# An antibody Fv against an Acinetobacter carboxypeptidase regulatory-like domain

This site poses a mixed chemical problem: hydrophobic side chains lie between strands with exposed backbone, close to a cluster of lysines and arginines. A binder has to cover nonpolar surface while compensating polar groups for the water they lose. The target is a carboxypeptidase regulatory-like domain-containing protein from Acinetobacter, possibly one domain of it. All structures and binding effects here are computed predictions, not experimental findings.

Target sequence: MFCPRTPNQGFGRIKGNIKKMGQQYQYAKICCFDKASRLLLWEVSPTKNGAYHFRNIKEGVEYFIIAFDLNNQYNAVIQDNVVAK

Starting Fv: VH: QVQLVQSGAEVKKPGSSVKVSCRASGGTSNNYDISWVRQAPGQGLEWMGGIDIDDGTPHYAQKFQGRVTITADASTSTAYMELSSLRSEDTAVYYCARDRPHESGFFTTYGNRFGYWGQGTLVTVSS VL: AIRMTQSPSSVSASVGDRVTITCRASQSISTFLAWYQQKPGKAPKLLIYSASSLQSGVPSRFSGSGSGTDFTLTISSLQPEDFATYYCQQYLRRPFTFGPGTKVDIK

Modelled complex:
Amino acid sequence: MFCPRTPNQGFGRIKGNIKKMGQQYQYAKICCFDKASRLLLWEVSPTKNGAYHFRNIKEGVEYFIIAFDLNNQYNAVIQDNVVAK
Amino acid sequence: QVQLVQSGAEVKKPGSSVKVSCRASGGTSNNYDISWVRQAPGQGLEWMGGIDIDDGTPHYAQKFQGRVTITADASTSTAYMELSSLRSEDTAVYYCARDRPHESGFFTTYGNRFGYWGQGTLVTVSS
Amino acid sequence: AIRMTQSPSSVSASVGDRVTITCRASQSISTFLAWYQQKPGKAPKLLIYSASSLQSGVPSRFSGSGSGTDFTLTISSLQPEDFATYYCQQYLRRPFTFGPGTKVDIK
Repeated sequence: MFCPRTPNQGFGRIKGNIKKMGQQYQYAKICCFDKASRLLLWEVSPTKNGAYHFRNIKEGVEYFIIAFDLNNQYNAVIQDNVVAK
Repeated sequence: QVQLVQSGAEVKKPGSSVKVSCRASGGTSNNYDISWVRQAPGQGLEWMGGIDIDDGTPHYAQKFQGRVTITADASTSTAYMELSSLRSEDTAVYYCARDRPHESGFFTTYGNRFGYWGQGTLVTVSS
Repeated sequence: AIRMTQSPSSVSASVGDRVTITCRASQSISTFLAWYQQKPGKAPKLLIYSASSLQSGVPSRFSGSGSGTDFTLTISSLQPEDFATYYCQQYLRRPFTFGPGTKVDIK
């Protein structure tokens, strides 16, 4: 497996799922921002099973996440107050 | 819907080991961590460590490093905690717990807010 | 590790009273604080996350506030079923640590 664009800032992780009408959904972009600076740190696409994963991110830092529907059927959604696990 | 079911109570001698299981059910994904938290009689809660079910990576509190081994079987959604070299002060209820995922519109995020707990497993260490 | 303290260690109150429990972190944890209720012989139950967000299914008489190092759990009108021990927990970084607990007894 090859993962060259994973952030190299720590051992933290942020994980989740994308669903549409109760079913797994892959046509999304998930963006992770540093809360303090508001800088975009990383952008990922979910797997075909709708799972997404930010790896090797810094622990003890607050983030917010924005998810976009690439088919424009759902509005973009933000989740604030996120910390790595 | 999500339930965590733990193995039954155990009575152990000092110097032995105990392995407690925690099976998760009612979810649709192994995309989460299982944490282990213990509580000695009349005492508070103490996080021991946890494991990412998908990749099997454990994390341990420094206090337990070297004595605890946390493993997982993703195919059965089961985590295990094994504590070795038992002493009487290891007498406690051992809980497994996982995050209640935070849903926002069409996506969810898993975190470290323990919204689901197993029933607890009493481990008694006596000579 | 981030140390968590709570006060008071116990409180006796009557049904209908307002009960306030405080929690302090040894260093800033922003708003990454949870509150749990535990009854004897039972697993803890999540009440509050993100310092002030009420978990689904938890009665609205429970509320949380604070950020940084000082946090408060408030029960606006104590009910008989609220007799329990309450724990705060930081989840900013590992190891995740709990406060020592506050026992609420009904007079």

Numbering is sequential along each chain, rather than by an antibody scheme. Binder residues are labelled heavy or light. Each step mutates the incumbent, the best design so far.

## Heavy CDR-H3 and the target strands

Step 1. In silico, heavy p.Phe107Met should raise affinity for the target. Both side chains occupy a pocket formed by target Ile18, Tyr52, Ile65, Ala67, Val77, Ile78 and Gln79, and the methionine's backbone adds a hydrogen bond to Gln79. Its flexible chain may fit the same neighbours more comfortably than a rigid ring. The mutation is carried forward.

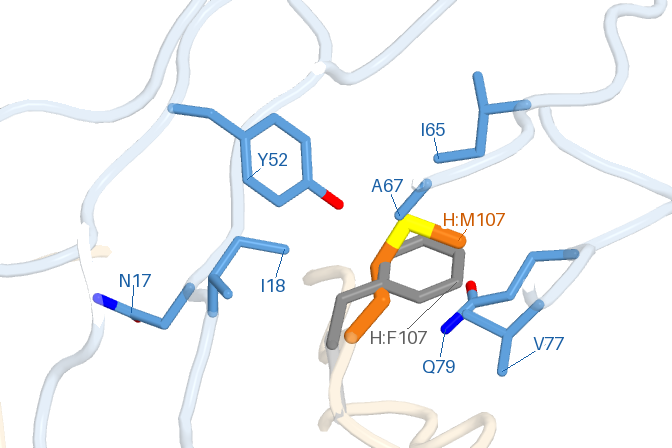
Heavy p.Phe107Met, with the old side chain gray, the new one orange, and target residues including Ile18, Tyr52 and Gln79 blue. In every panel, a dashed line is a polar contact in that particular model; only those that persist from model to model count as bonds in the text.

Step 2. With heavy p.Tyr110Ala, predicted binding comes out weaker than for the incumbent. The backbone hydrogen bond to target Lys15 survives, but the ring's contact with target Gly16 gives way to a contact with Lys85. Glycine leaves a flat surface that a methyl group is probably too small to cover. Tyrosine stays.

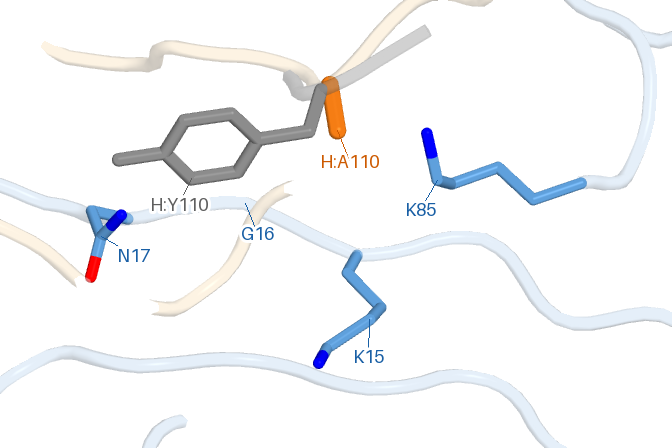
Heavy p.Tyr110Ala beside target Lys15, Gly16 and Lys85.

Step 3. Heavy p.Tyr110Arg is predicted to underperform the incumbent. Arginine also keeps the backbone bond and loses the contact with target Gly16. It rests against target Lys15, bringing positive charge near both Lys15 and Lys85, so repulsion plausibly adds to the cost of losing the ring. The mutation is dropped.

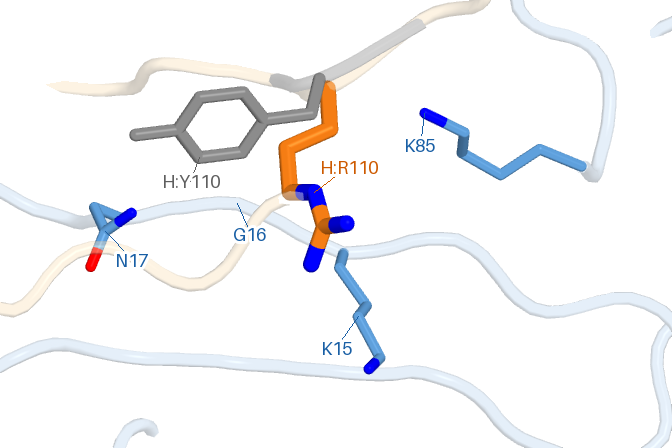
Heavy p.Tyr110Arg beside target Lys15, Gly16 and Lys85.

Step 4. In silico, heavy p.Met107Tyr should lower affinity sharply. Contacts with target Tyr52, Ile65 and Ile78 disappear, along with the backbone bond to Gln79. Since phenylalanine reaches all three, the likely difficulty is accommodating an extra hydroxyl in a largely nonpolar pocket. Methionine stays.

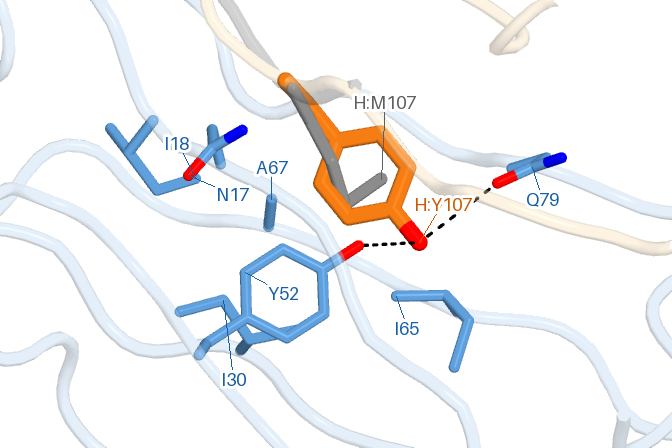
Heavy p.Met107Tyr among target Ile18, Tyr52, Ile65 and Gln79.

## Light CDR-L3, the basic patch and the pocket

Step 5. With light p.Leu92Pro, modelled binding comes out about equal to the incumbent's. Leucine's packing against target Gly60 is exchanged for a backbone hydrogen bond to the same residue, apparently an even trade. Leucine is retained.

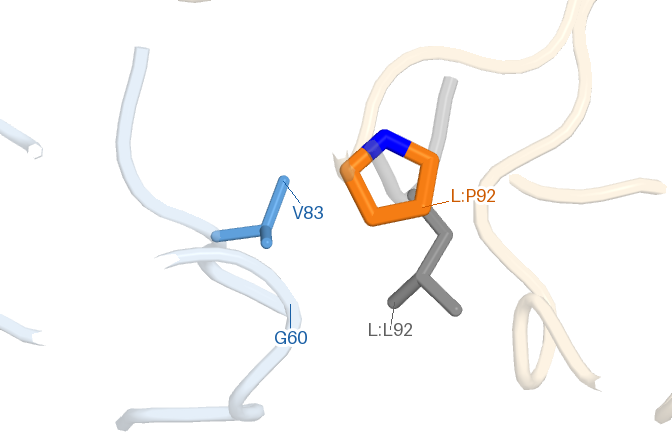
Light p.Leu92Pro near target Gly60 and Val83.

Step 6. The pair heavy p.Asp52Tyr / light p.Arg94Lys is predicted to outperform the incumbent. Heavy position 52 gives up a salt bridge to target Lys15, but the tyrosine lies against target Arg13 and Lys85 and hydrogen-bonds to the backbones of Phe11 and Lys85. Nearby, heavy Asp54 gains salt bridges to target Arg13 and Lys15. Light Lys94 preserves the bridge to target Glu59, adds packing there and bonds to the Lys85 backbone. Neither mutation can take the credit alone, and both are carried forward.

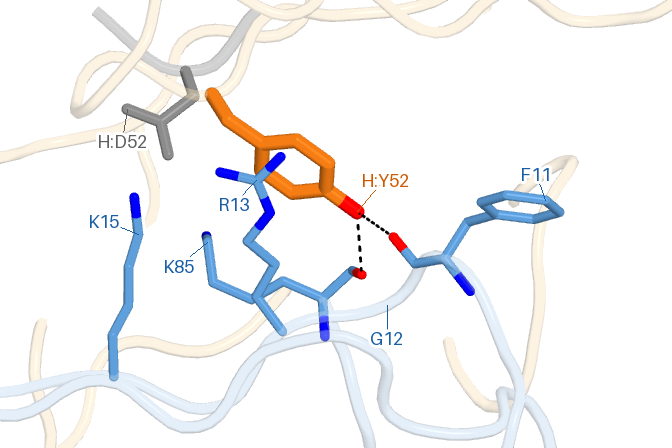
Heavy p.Asp52Tyr with target Phe11, Arg13, Lys15 and Lys85.

Step 7. In silico, heavy p.Asp33Thr / heavy p.Met107Ile should lower affinity. Threonine replaces salt bridges to target Lys15 and Lys85 with a hydrogen bond to Lys85. The branched isoleucine reaches target Ile30 but leaves Ile65 and Ile78. Lost charge pairing, altered pocket fit or both could be responsible. Neither mutation is kept.

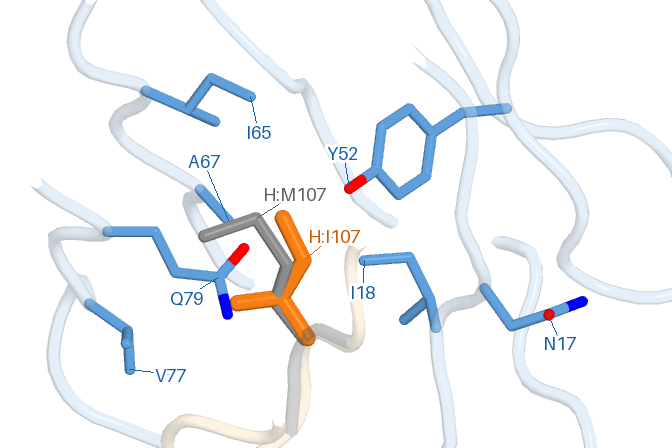
Heavy p.Met107Ile among target Ile18, Tyr52, Ile65 and Val77.

Step 8. With heavy p.Asp55Asn, computed binding comes out weaker than for the incumbent. Aspartate forms salt bridges with target Arg13 and Arg55, whereas asparagine only grazes Arg13. The two side chains are similar in size, which points to charge as the useful property. Aspartate stays.

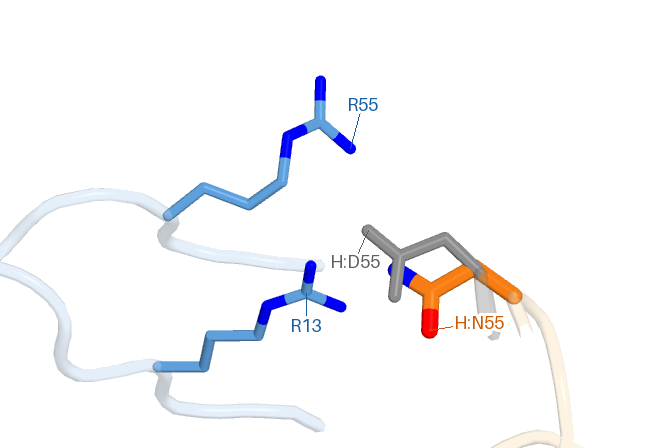
Heavy p.Asp55Asn near target Arg13 and Arg55.

Step 9. Heavy p.Tyr52Leu is predicted to fall short of the incumbent. Leucine touches target Lys15 but loses the ring's packing against Arg13 and Lys85, and it has no hydroxyl to offer the target backbone. Heavy Asp54 also loses its bridges to target Arg13 and Lys15. Hydrophobic bulk alone seems a poor match for this polar patch, and tyrosine stays.

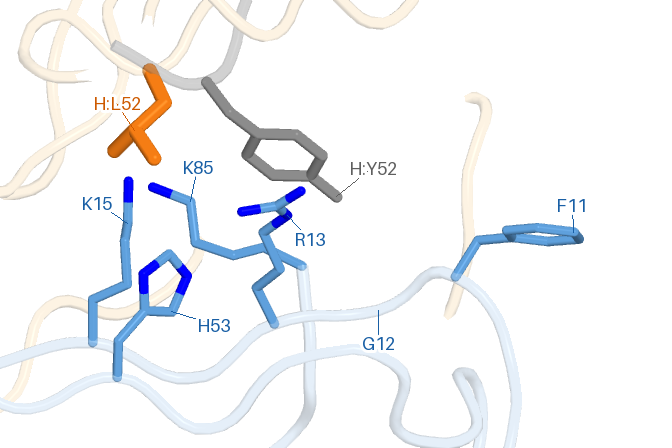
Heavy p.Tyr52Leu with target Phe11, Arg13, Lys15 and Lys85.

Step 10. In silico, the reversion heavy p.Met107Phe should lower affinity. The ring meets the same pocket residues as methionine, so those contacts do not explain the result. Elsewhere, heavy Tyr52 loses its bond to target Phe11, and heavy Ser104 switches from the target Ile78 backbone to Gln79. The preference agrees with step 1, and methionine stays.

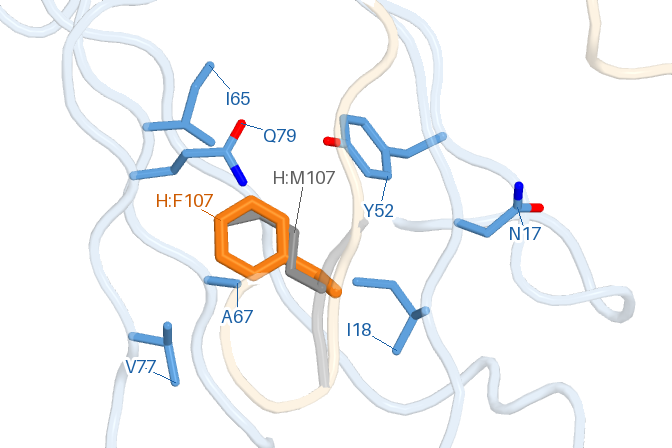
Heavy p.Met107Phe among target Ile18, Tyr52, Ile65 and Gln79.

## Around the target's C-terminal segment

Step 11. With heavy p.Thr109Tyr, predicted binding comes out stronger than for the incumbent. Threonine hydrogen-bonds to target Tyr52 and Gln79 and contacts Ile65. Tyrosine gives these up, but stays against target Gln79, extends to Ile14 and Val82, and bonds to the Val83 backbone. The benefit probably comes from covering nonpolar surface while finding a partner for the hydroxyl. The mutation is carried forward.

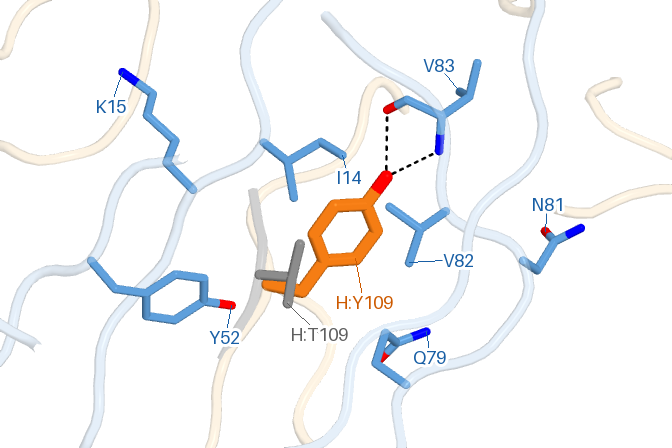
Heavy p.Thr109Tyr with target Ile14, Gln79, Val82 and Val83.

Step 12. Light p.Phe32Pro is predicted to match the incumbent. Proline keeps contact with target Glu62 and Val83 but no longer reaches Asn81 or Val82. Light Tyr91 gains packing against target Val83, which may offset the loss. Phenylalanine is retained.

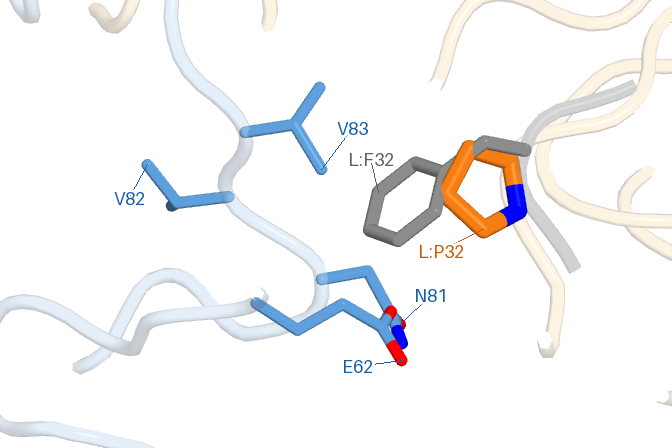
Light p.Phe32Pro beside target Glu62, Asn81, Val82 and Val83.

Step 13. In silico, heavy p.Ser29Asn / light p.Leu92Trp should leave affinity about unchanged. Asparagine loses serine's hydrogen bond to target Asn17. Tryptophan keeps the contacts with target Gly60 and spreads onto Val61, Glu62 and Val83. The effects may cancel, or both may be small. Neither mutation is kept.

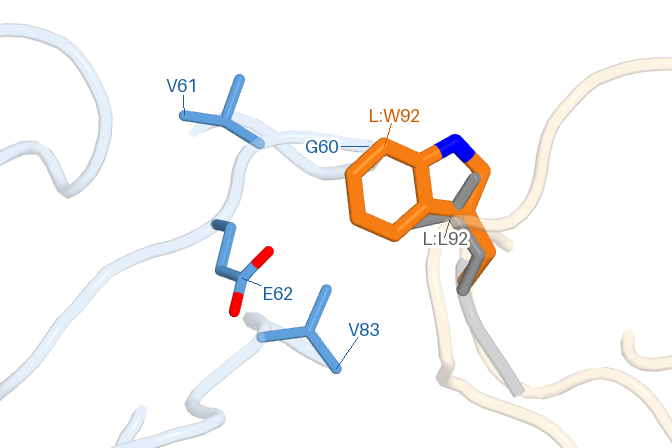
Light p.Leu92Trp beside target Gly60, Val61, Glu62 and Val83.

## The heavy loops across the pocket and basic patch

Step 14. With heavy p.Tyr52Asp / heavy p.Met107Leu, modelled binding comes out about equal to the incumbent's. Aspartate trades the tyrosine's packing and hydrogen bond for salt bridges to target Arg13 and Lys15. Leucine holds most of the pocket but loses target Ile78 and Gln79. Charge pairing may be a workable alternative at heavy position 52, though the paired change hides each mutation's own effect. The incumbent stands.

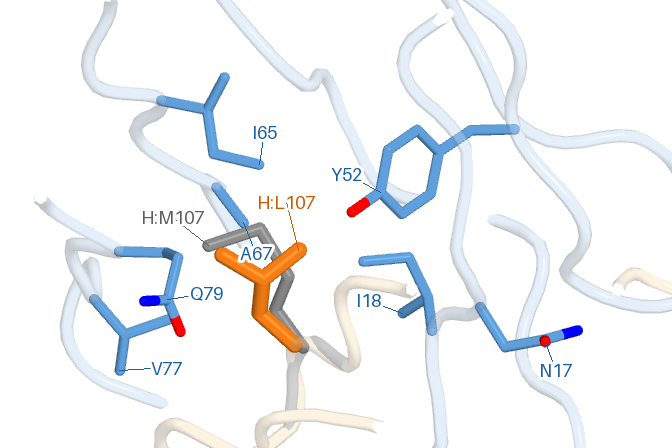
Heavy p.Met107Leu among target Ile18, Tyr52, Ile65 and Val77.

Step 15. Heavy p.Gly111Asp is predicted to stand level with the incumbent. A salt bridge to target Lys85 replaces glycine's backbone hydrogen bond to it, while heavy Asp33 loses its own bridge to that lysine. The new carboxylate appears simply to take over an existing partner. Glycine is retained.

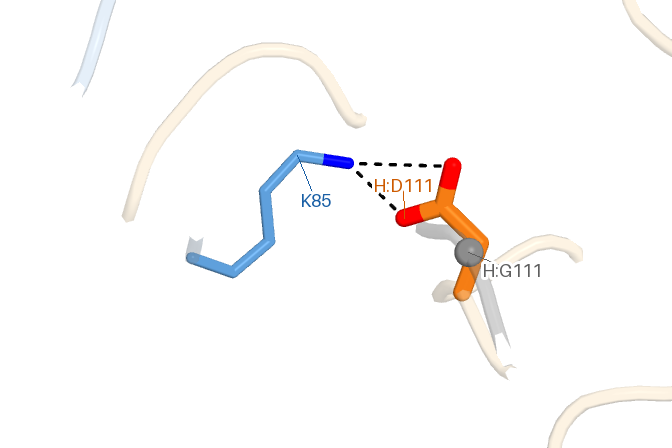
Heavy p.Gly111Asp next to target Lys85.

## The whole interface

The best design overall carries heavy p.Asp52Tyr / heavy p.Phe107Met / heavy p.Thr109Tyr / light p.Arg94Lys. It is predicted to bind far better than the starting Fv, and its interface is modelled with confidence.

Final Fv: VH: QVQLVQSGAEVKKPGSSVKVSCRASGGTSNNYDISWVRQAPGQGLEWMGGIYIDDGTPHYAQKFQGRVTITADASTSTAYMELSSLRSEDTAVYYCARDRPHESGFMTYYGNRFGYWGQGTLVTVSS VL: AIRMTQSPSSVSASVGDRVTITCRASQSISTFLAWYQQKPGKAPKLLIYSASSLQSGVPSRFSGSGSGTDFTLTISSLQPEDFATYYCQQYLRKPFTFGPGTKVDIK

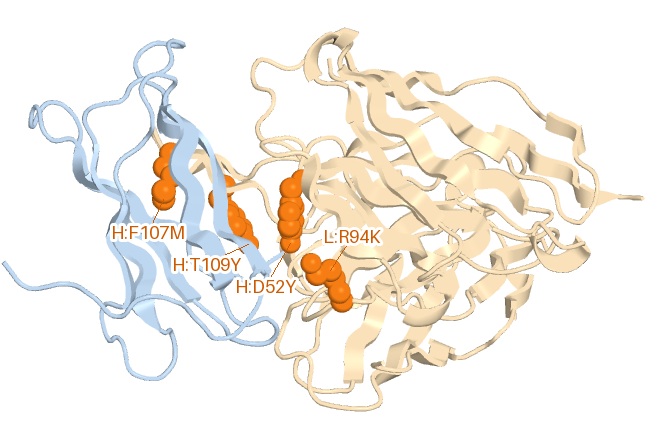
The final complex, with the target pale blue, the binder pale orange and side chains that differ from the start as orange spheres.

The predictions favor an interface built on heavy CDR-H3. At heavy 107, flexible, nonpolar methionine suits the pocket better than phenylalanine, while leucine remains a possibility tested only in a pair. Tyrosine is preferred at heavy 109, reaching target Ile14 and Val82, and at heavy 110, covering target Gly16. Heavy Phe106 and Thr108 pair with the target backbone, and Phe106 also packs broadly, though neither is tested by mutation.

Facing the basic patch, the models favor a negative charge at heavy 55, accompanied by the salt bridges of heavy Asp33 and Asp54. Heavy 52 appears to need a side chain capable of polar contacts: tyrosine, or possibly aspartate. Light Lys94 pairs with target Glu59, while light 32 and 92 tolerate quite different shapes without a predicted gain.

The predictions argue most strongly against tyrosine at heavy 107. They also disfavor alanine or arginine at heavy 110, leucine at heavy 52 and a neutral amide at heavy 55. An extra acid beside the already paired target Lys85 brings no expected benefit.